A binder at this site had to cover a hydrophobic and aromatic surface while accommodating the charged and polar groups beside it. The target was a saposin B-type domain-containing protein from Elapidae. All structures and binding outcomes described here were computed, not measured.

Target sequence: PHLVCDICKKVVQLAENMVENNNTEEQIIHQMVNVCYMLPHEVIPQCRDFVNSYGMAVLIMLLDATKPESVCIRFHFCPEDVSLSTSRCSYLFYIFCL

Starting minibinder, 76 residues: MSKAEEKVEKIFSKYIKKLDKLKVSDSKREHALQALQLLFQIVLEKIENAEDEEEQEKLAEMFEKAAESIIKAAAN

Co-folded model of the target and the binder:
């Protein structure tokens, strides 16, 4: 459970930095894959699977002015703060509670 | 409604139908559906606020690529 959360956070951090530096979508996706090979050997396959599955989704989320730390929570890869999740369900993100 | 918005709606409908037909667990299906719905909402909003048709088409292409990747991941 925490492994995918950690991978997502690393990928989002890289993507945010590259968006701020005016890189193209293709460049960012390519570097997301490369960052996987910087991780411990045993997690590289899961990191590559994550990027292949959700790399473009991460970029779209960053276009929405979503805080990078919220991206992984909104995709349910990382756990939510209990107090925040109650507030978000009740009025801001009701489409996700349906 | 712009041509890009119509394209995104058709893409969303296409991949929702594909997801419904997949032989996958309920949890995988629900996770993929939630992701598709979130991206659909974001992309439509960005297209409505986009200044030119080139940006609108790029957003639609990004959504199609993201949807394809998510469905392939759900299918394993």
């Amino acid at each position: 459970p925490h492994l995918v959360c950690d991978i997502c956070k690393k990928v989002v951090q890289l993507a945010e930095n590259m968006v701020e530096n005016n890189n193209t979508e293709e460049q960012i996706i390519h570097q997301m894959v490369n960052v996987c090979y910087m991780l411990p050997h045993e997690v590289i396959p899961q990191c590559r699977d994550f990027v292949n599955s959700y790399g473009m989704a991460v970029l779209i989320m960053l276009l929405d002015a979503t805080k990078p730390e919220s991206v992984c929570i909104r995709f349910h890869f990382c756990p939510e703060d209990v107090s925040l999740s109650t507030s978000r369900c009740s009025y801001l993100f009701y489409i996700f509670c349906l | 409604m712009s041509k890009a918005e119509e394209k995104v709606e058709k893409i969303f409908s296409k991949y929702i139908k594909k997801l419904d037909k997949l032989k996958v667990s309920d949890s995988k299906r629900e996770h993929a559906l939630q992701a598709l719905q979130l991206l659909f909402q974001i992309v439509l909003e960005k297209i409505e606020n986009a200044e030119d048709e080139e940006e609108q088409e790029k957003l639609a292409e990004m959504f199609e690529k993201a949807a394809e990747s998510i469905i392939k991941a759900a299918a394993n």

The binder's helix 2 lay against target I60, M61, D64, F75 and F77, and its helix 3 against target S53, Y54 and M56. Below, residues are the binder's unless marked as the target's.

The first step, K58Y/M62V in helix 3, sharply lowered predicted affinity. M62 had rested against target M56, I60 and L63, while K58 had only grazed target E25. The variant could not be placed reliably, so its contacts offered no explanation.

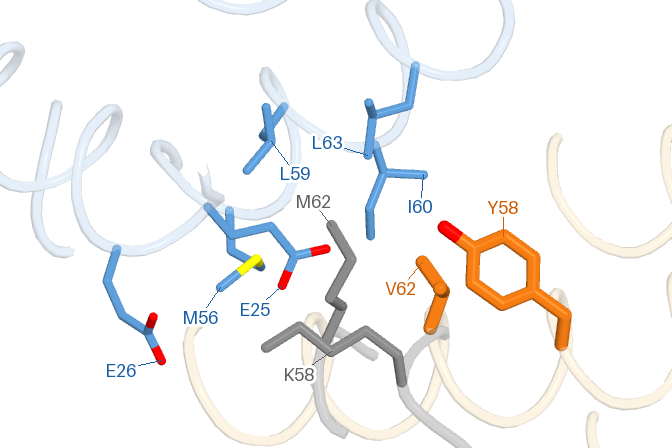
M62V and K58Y, with old side chains gray, new ones orange, and target residues including E25, M56, I60 and L63 blue. Here and below, any dashes link polar atoms that lie close in one sampled model; the text follows the consensus of the predictions, so the two can differ.

Versus the running best, still the starting design, L38Q/L39I/I42V in helix 2 was predicted to bind better. Q38 kept leucine's packing against target M61 and R74 and added hydrogen bonds to that arginine, including its backbone. I39 and V42 both gained contact with target M61. Adding polar bonds without sacrificing packing probably helped, though no edit was tested alone. All three were carried forward.

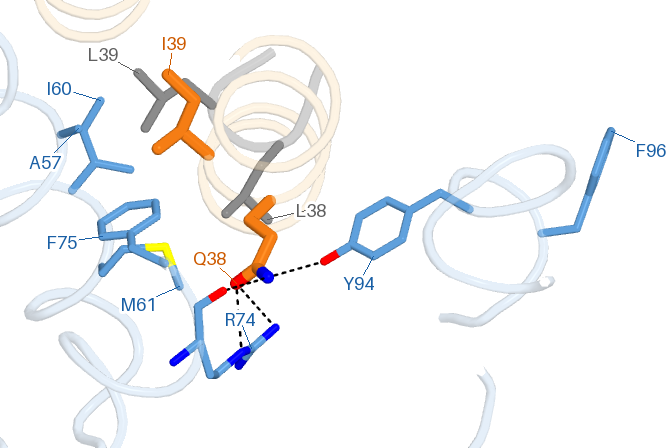
L39I and L38Q near target A57, I60, M61, R74 and F75.

Modelled binding of the A35I/K58R variant was improved, and it became the running best. A35 had touched target F75, whereas I35 also reached target Y54 and F77, plausibly filling space among the rings. R58 kept the salt bridge to target E25 and added packing there. Nearby, Q34 gained a hydrogen bond to the backbone of target F75, while H31 let go of target Y54.

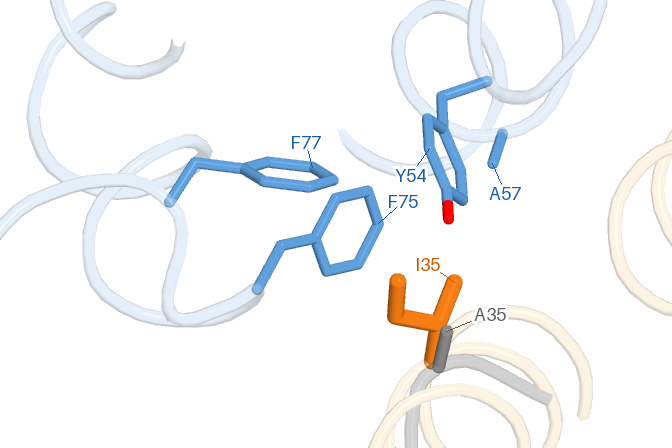
A35I with target Y54, A57, F75 and F77.

With H31K/I35A, expected affinity fell steeply. H31 had hydrogen-bonded to the backbone of target F75 and leaned on target F77, but the flexible lysine hardly engaged either. A35 lost target Y54 and F77, so both edits appeared to loosen the hold on the aromatic cluster.

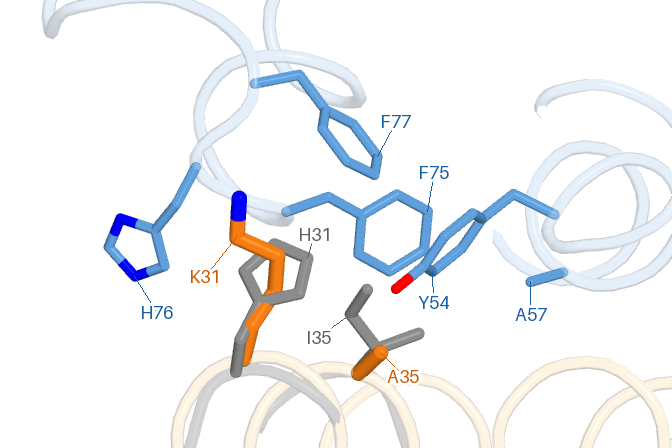
H31K and I35A beside target Y54, F75, H76 and F77.

The next step, I35A/I39V, greatly reduced computed affinity. A35 again retained only target F75, and V39 traded target M61 for that same ring. Since H31 was unedited this time, the result strengthened the case for bulk at position 35, although valine may have shared the blame.

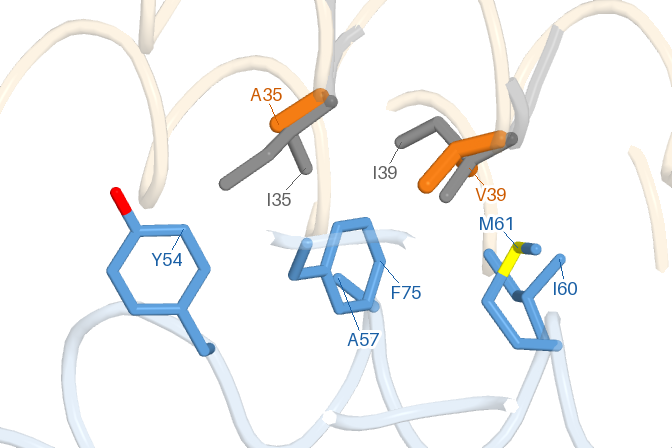
I39V and I35A near target Y54, I60, M61 and F75, with the old binder laid onto the new pose.

Against the running best, I39E/E45R/K46R was predicted to bind worse. R45 replaced a repulsion from target D64 with a salt bridge, but R46 lost lysine's hydrogen bond to the backbone of target L63. E39 put a carboxylate against nonpolar target A57, I60 and M61, where shedding water was probably costly.

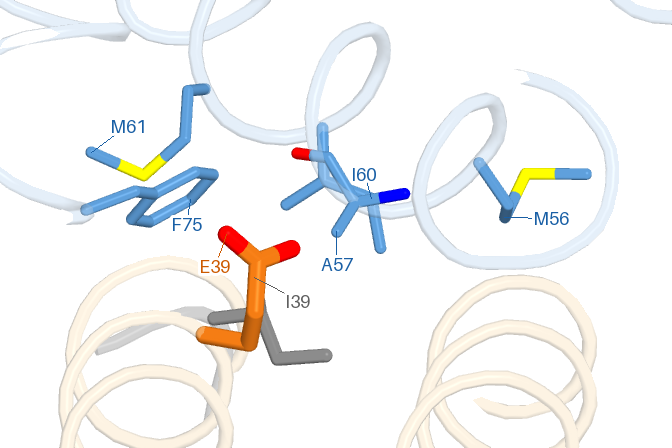
I39E with target A57, I60, M61 and F75.

In predicted binding, the Q38W/S69L/A73T variant was badly impaired. W38 preserved glutamine's packing partners but not its hydrogen bonds to target R74. In helix 3, L69 gave up serine's bond to the backbone of target N52. A new bond from T73 to target S53 apparently could not offset these losses.

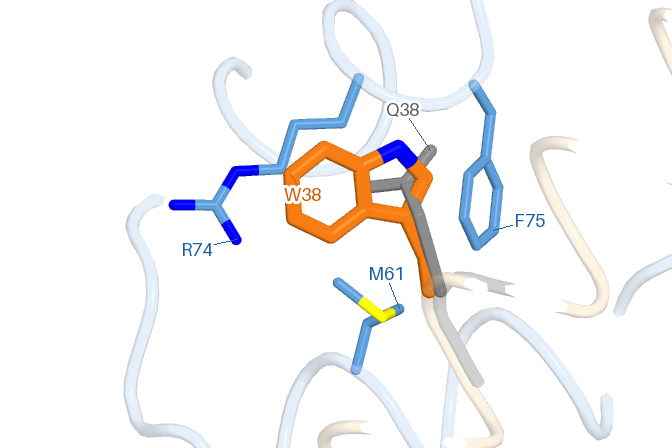
Q38W beside target M61, R74 and F75.

When the binder was modified by I35F/K46V, its modelled affinity dropped sharply. F35 met the same target rings as isoleucine, while neighbouring Q34 lost its hold on target F75, perhaps because the larger side chain shifted the fit. V46 still touched target L63 but could not hydrogen-bond to its backbone.

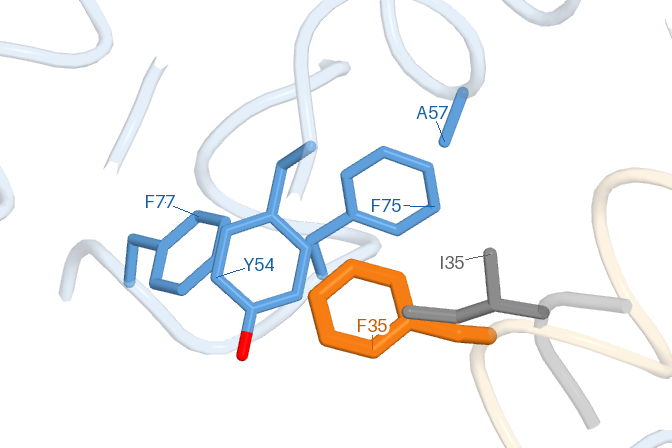
I35F among target Y54, A57, F75 and F77.

I39V/K46S/A66I lowered the expected affinity. V39 left target A57, I60 and M61 for target F75, and S46 bonded to target D64 instead of the backbone of target L63. I66 added contact with target I60, but extra bulk on helix 3 may have displaced helix 2.

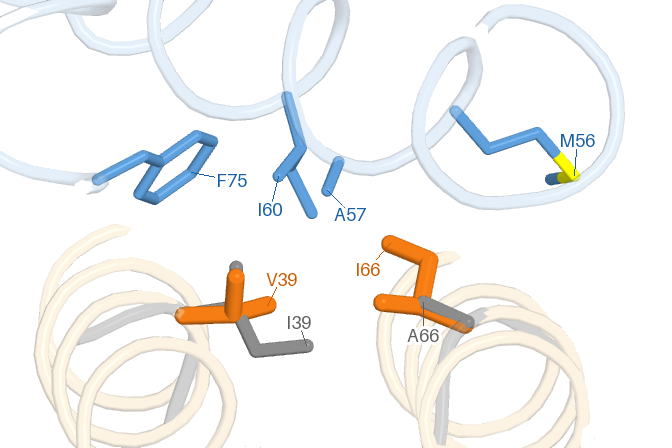
I39V and A66I near target M56, A57, I60 and F75, with the old binder laid onto the new pose.

Compared with the running best, M62L/A66L bound far worse in the prediction. Both leucines kept their predecessors' partners around target M56, so local contacts did not explain the drop. Farther away, Q34 lost target F75 and Q38 lost target M61, suggesting that the binder sat differently.

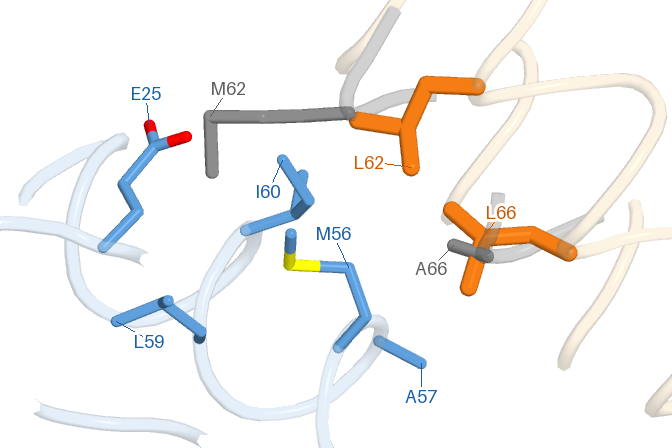
M62L and A66L with target M56, A57, L59 and I60.

Computed binding was much weaker for Q34F/A66I/A73D. F34 touched target H76 but lacked glutamine's bond to the backbone of target F75, and Q38 lost its bond to the backbone of target R74. I66 found no new partners. D73 hydrogen-bonded to target S53 and Y54, seemingly too little to compensate.

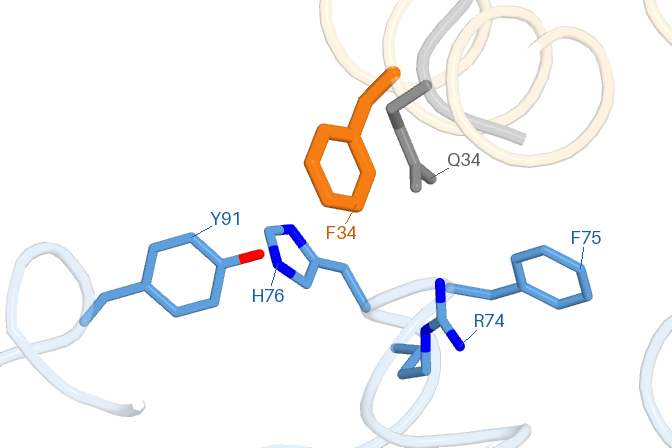
Q34F near target R74, F75 and H76.

After H31W/V43Y, predicted affinity plunged. H31 had fitted against target F75 and F77, and V43 against target I60. The large aromatic replacements may not have had room, but no trustworthy pose emerged to confirm this.

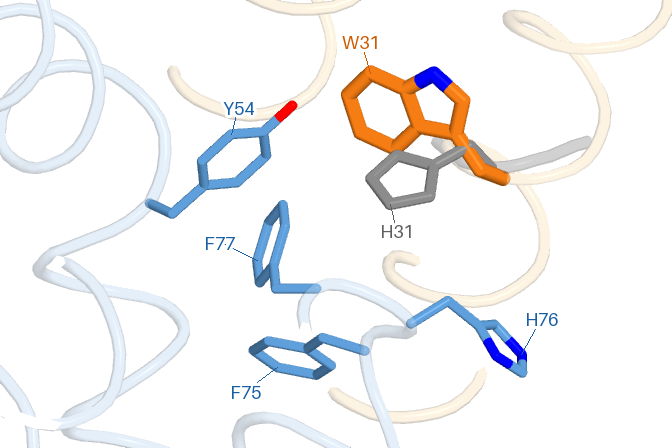
H31W near target Y54, F75, H76 and F77, with the variant laid onto the earlier design's pose.

M62R/A66Q/S69N cut modelled affinity severely and also left the binding pose uncertain. M62 and A66 had covered target M56, A57 and I60, and S69 had bonded to the backbone of target N52. Larger, charged or polar side chains probably suited this mostly nonpolar stretch poorly.

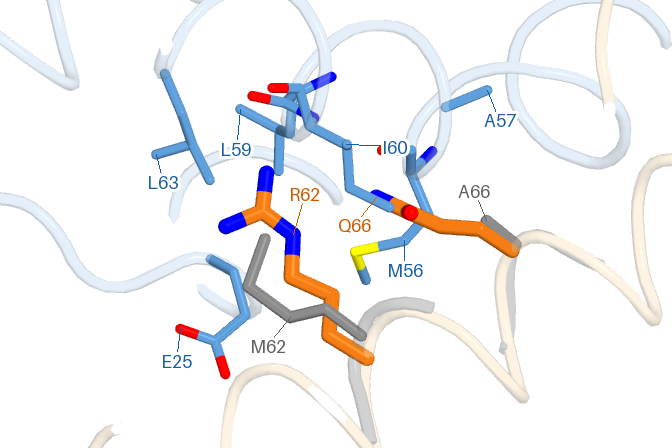
M62R and A66Q near target M56, A57 and I60, with the variant laid onto the earlier design's pose.

Relative to the running best, Q34T/M62V was expected to bind worse. The shorter T34 lost the bond to the backbone of target F75 and only brushed target R74 and H76. V62 still met target M56 and I60, though perhaps less snugly than flexible methionine.

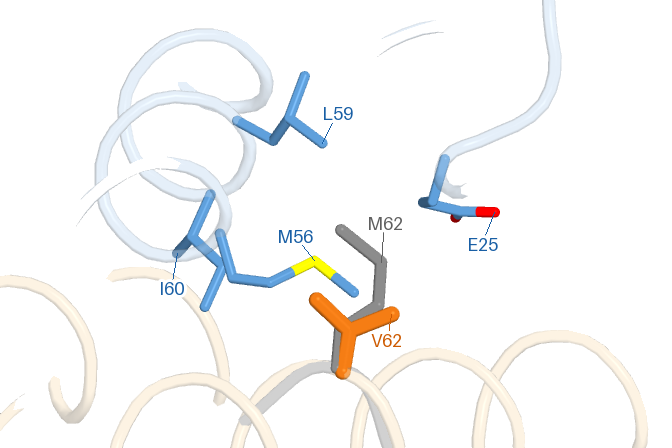
M62V with target E25, M56, L59 and I60.

For Q34S/I39S/E45K, predicted binding was essentially unchanged, and the edits were not kept. S34 lost target F75 and S39 retained only target I60, while K45 formed a salt bridge with target D64. Relieving the repulsion may have balanced the losses, or those contacts may have mattered less than they seemed to.

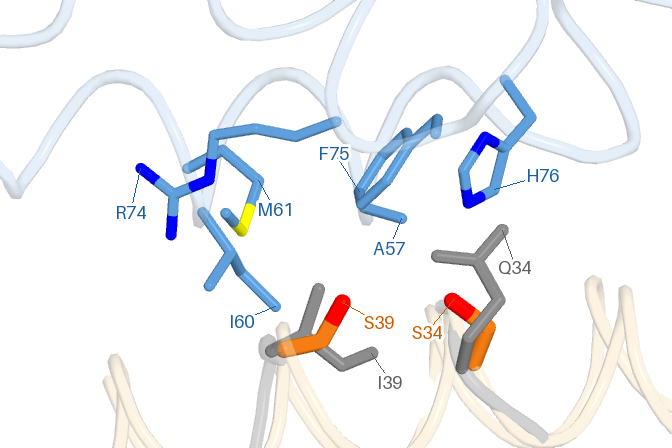
I39S and Q34S beside target I60, M61, R74, F75 and H76.

With R58K/F63H, computed affinity held about steady, and the running best stayed in place. K58 preserved the salt bridge to target E25, and position 63 scarcely reached target I60 with either side chain. This tolerance of lysine suggested that A35I had supplied most of the gain from A35I/K58R.

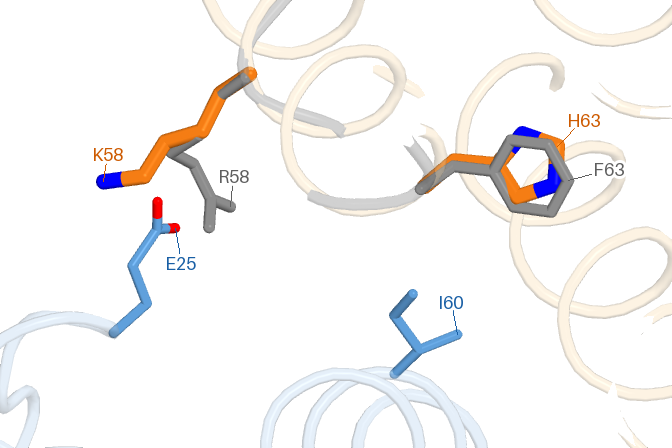
R58K and F63H with target E25 and I60.

The best design overall came from the third step and carried A35I/L38Q/L39I/I42V/K58R. It was predicted to bind far better than the start, with a confidently modelled interface.

Final sequence: MSKAEEKVEKIFSKYIKKLDKLKVSDSKREHALQILQQIFQVVLEKIENAEDEEEQERLAEMFEKAAESIIKAAAN

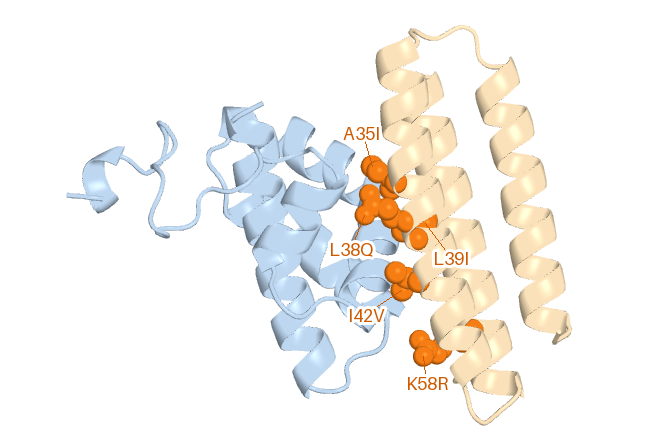
The final complex, with the target pale blue, the binder pale orange, and side chains that differ from the start as orange spheres.

On helix 2, the predictions favored isoleucine at 35 among target Y54, F75 and F77, flanked by side chains that could both pack and hydrogen-bond: H31 and Q34 at target F75, and Q38 at target R74. Compact aliphatic residues at 39, 42 and 43 covered target I60 and M61, and K46 reached the backbone of target L63. Serines at 34 and 39 were tolerated alongside K45, so a positive charge facing target D64 remained worth testing alone.

On helix 3, they favored methionine at 62 and alanine at 66 over target M56, serine at 69 for the backbone of target N52, and either arginine or lysine at 58 for target E25. They argued against large aromatics at 31, 34, 35, 38 or 43, a return to alanine at 35, an acid at 39, and added bulk at 66 or 69. Because every step combined edits, each of these single-position preferences remained an inference.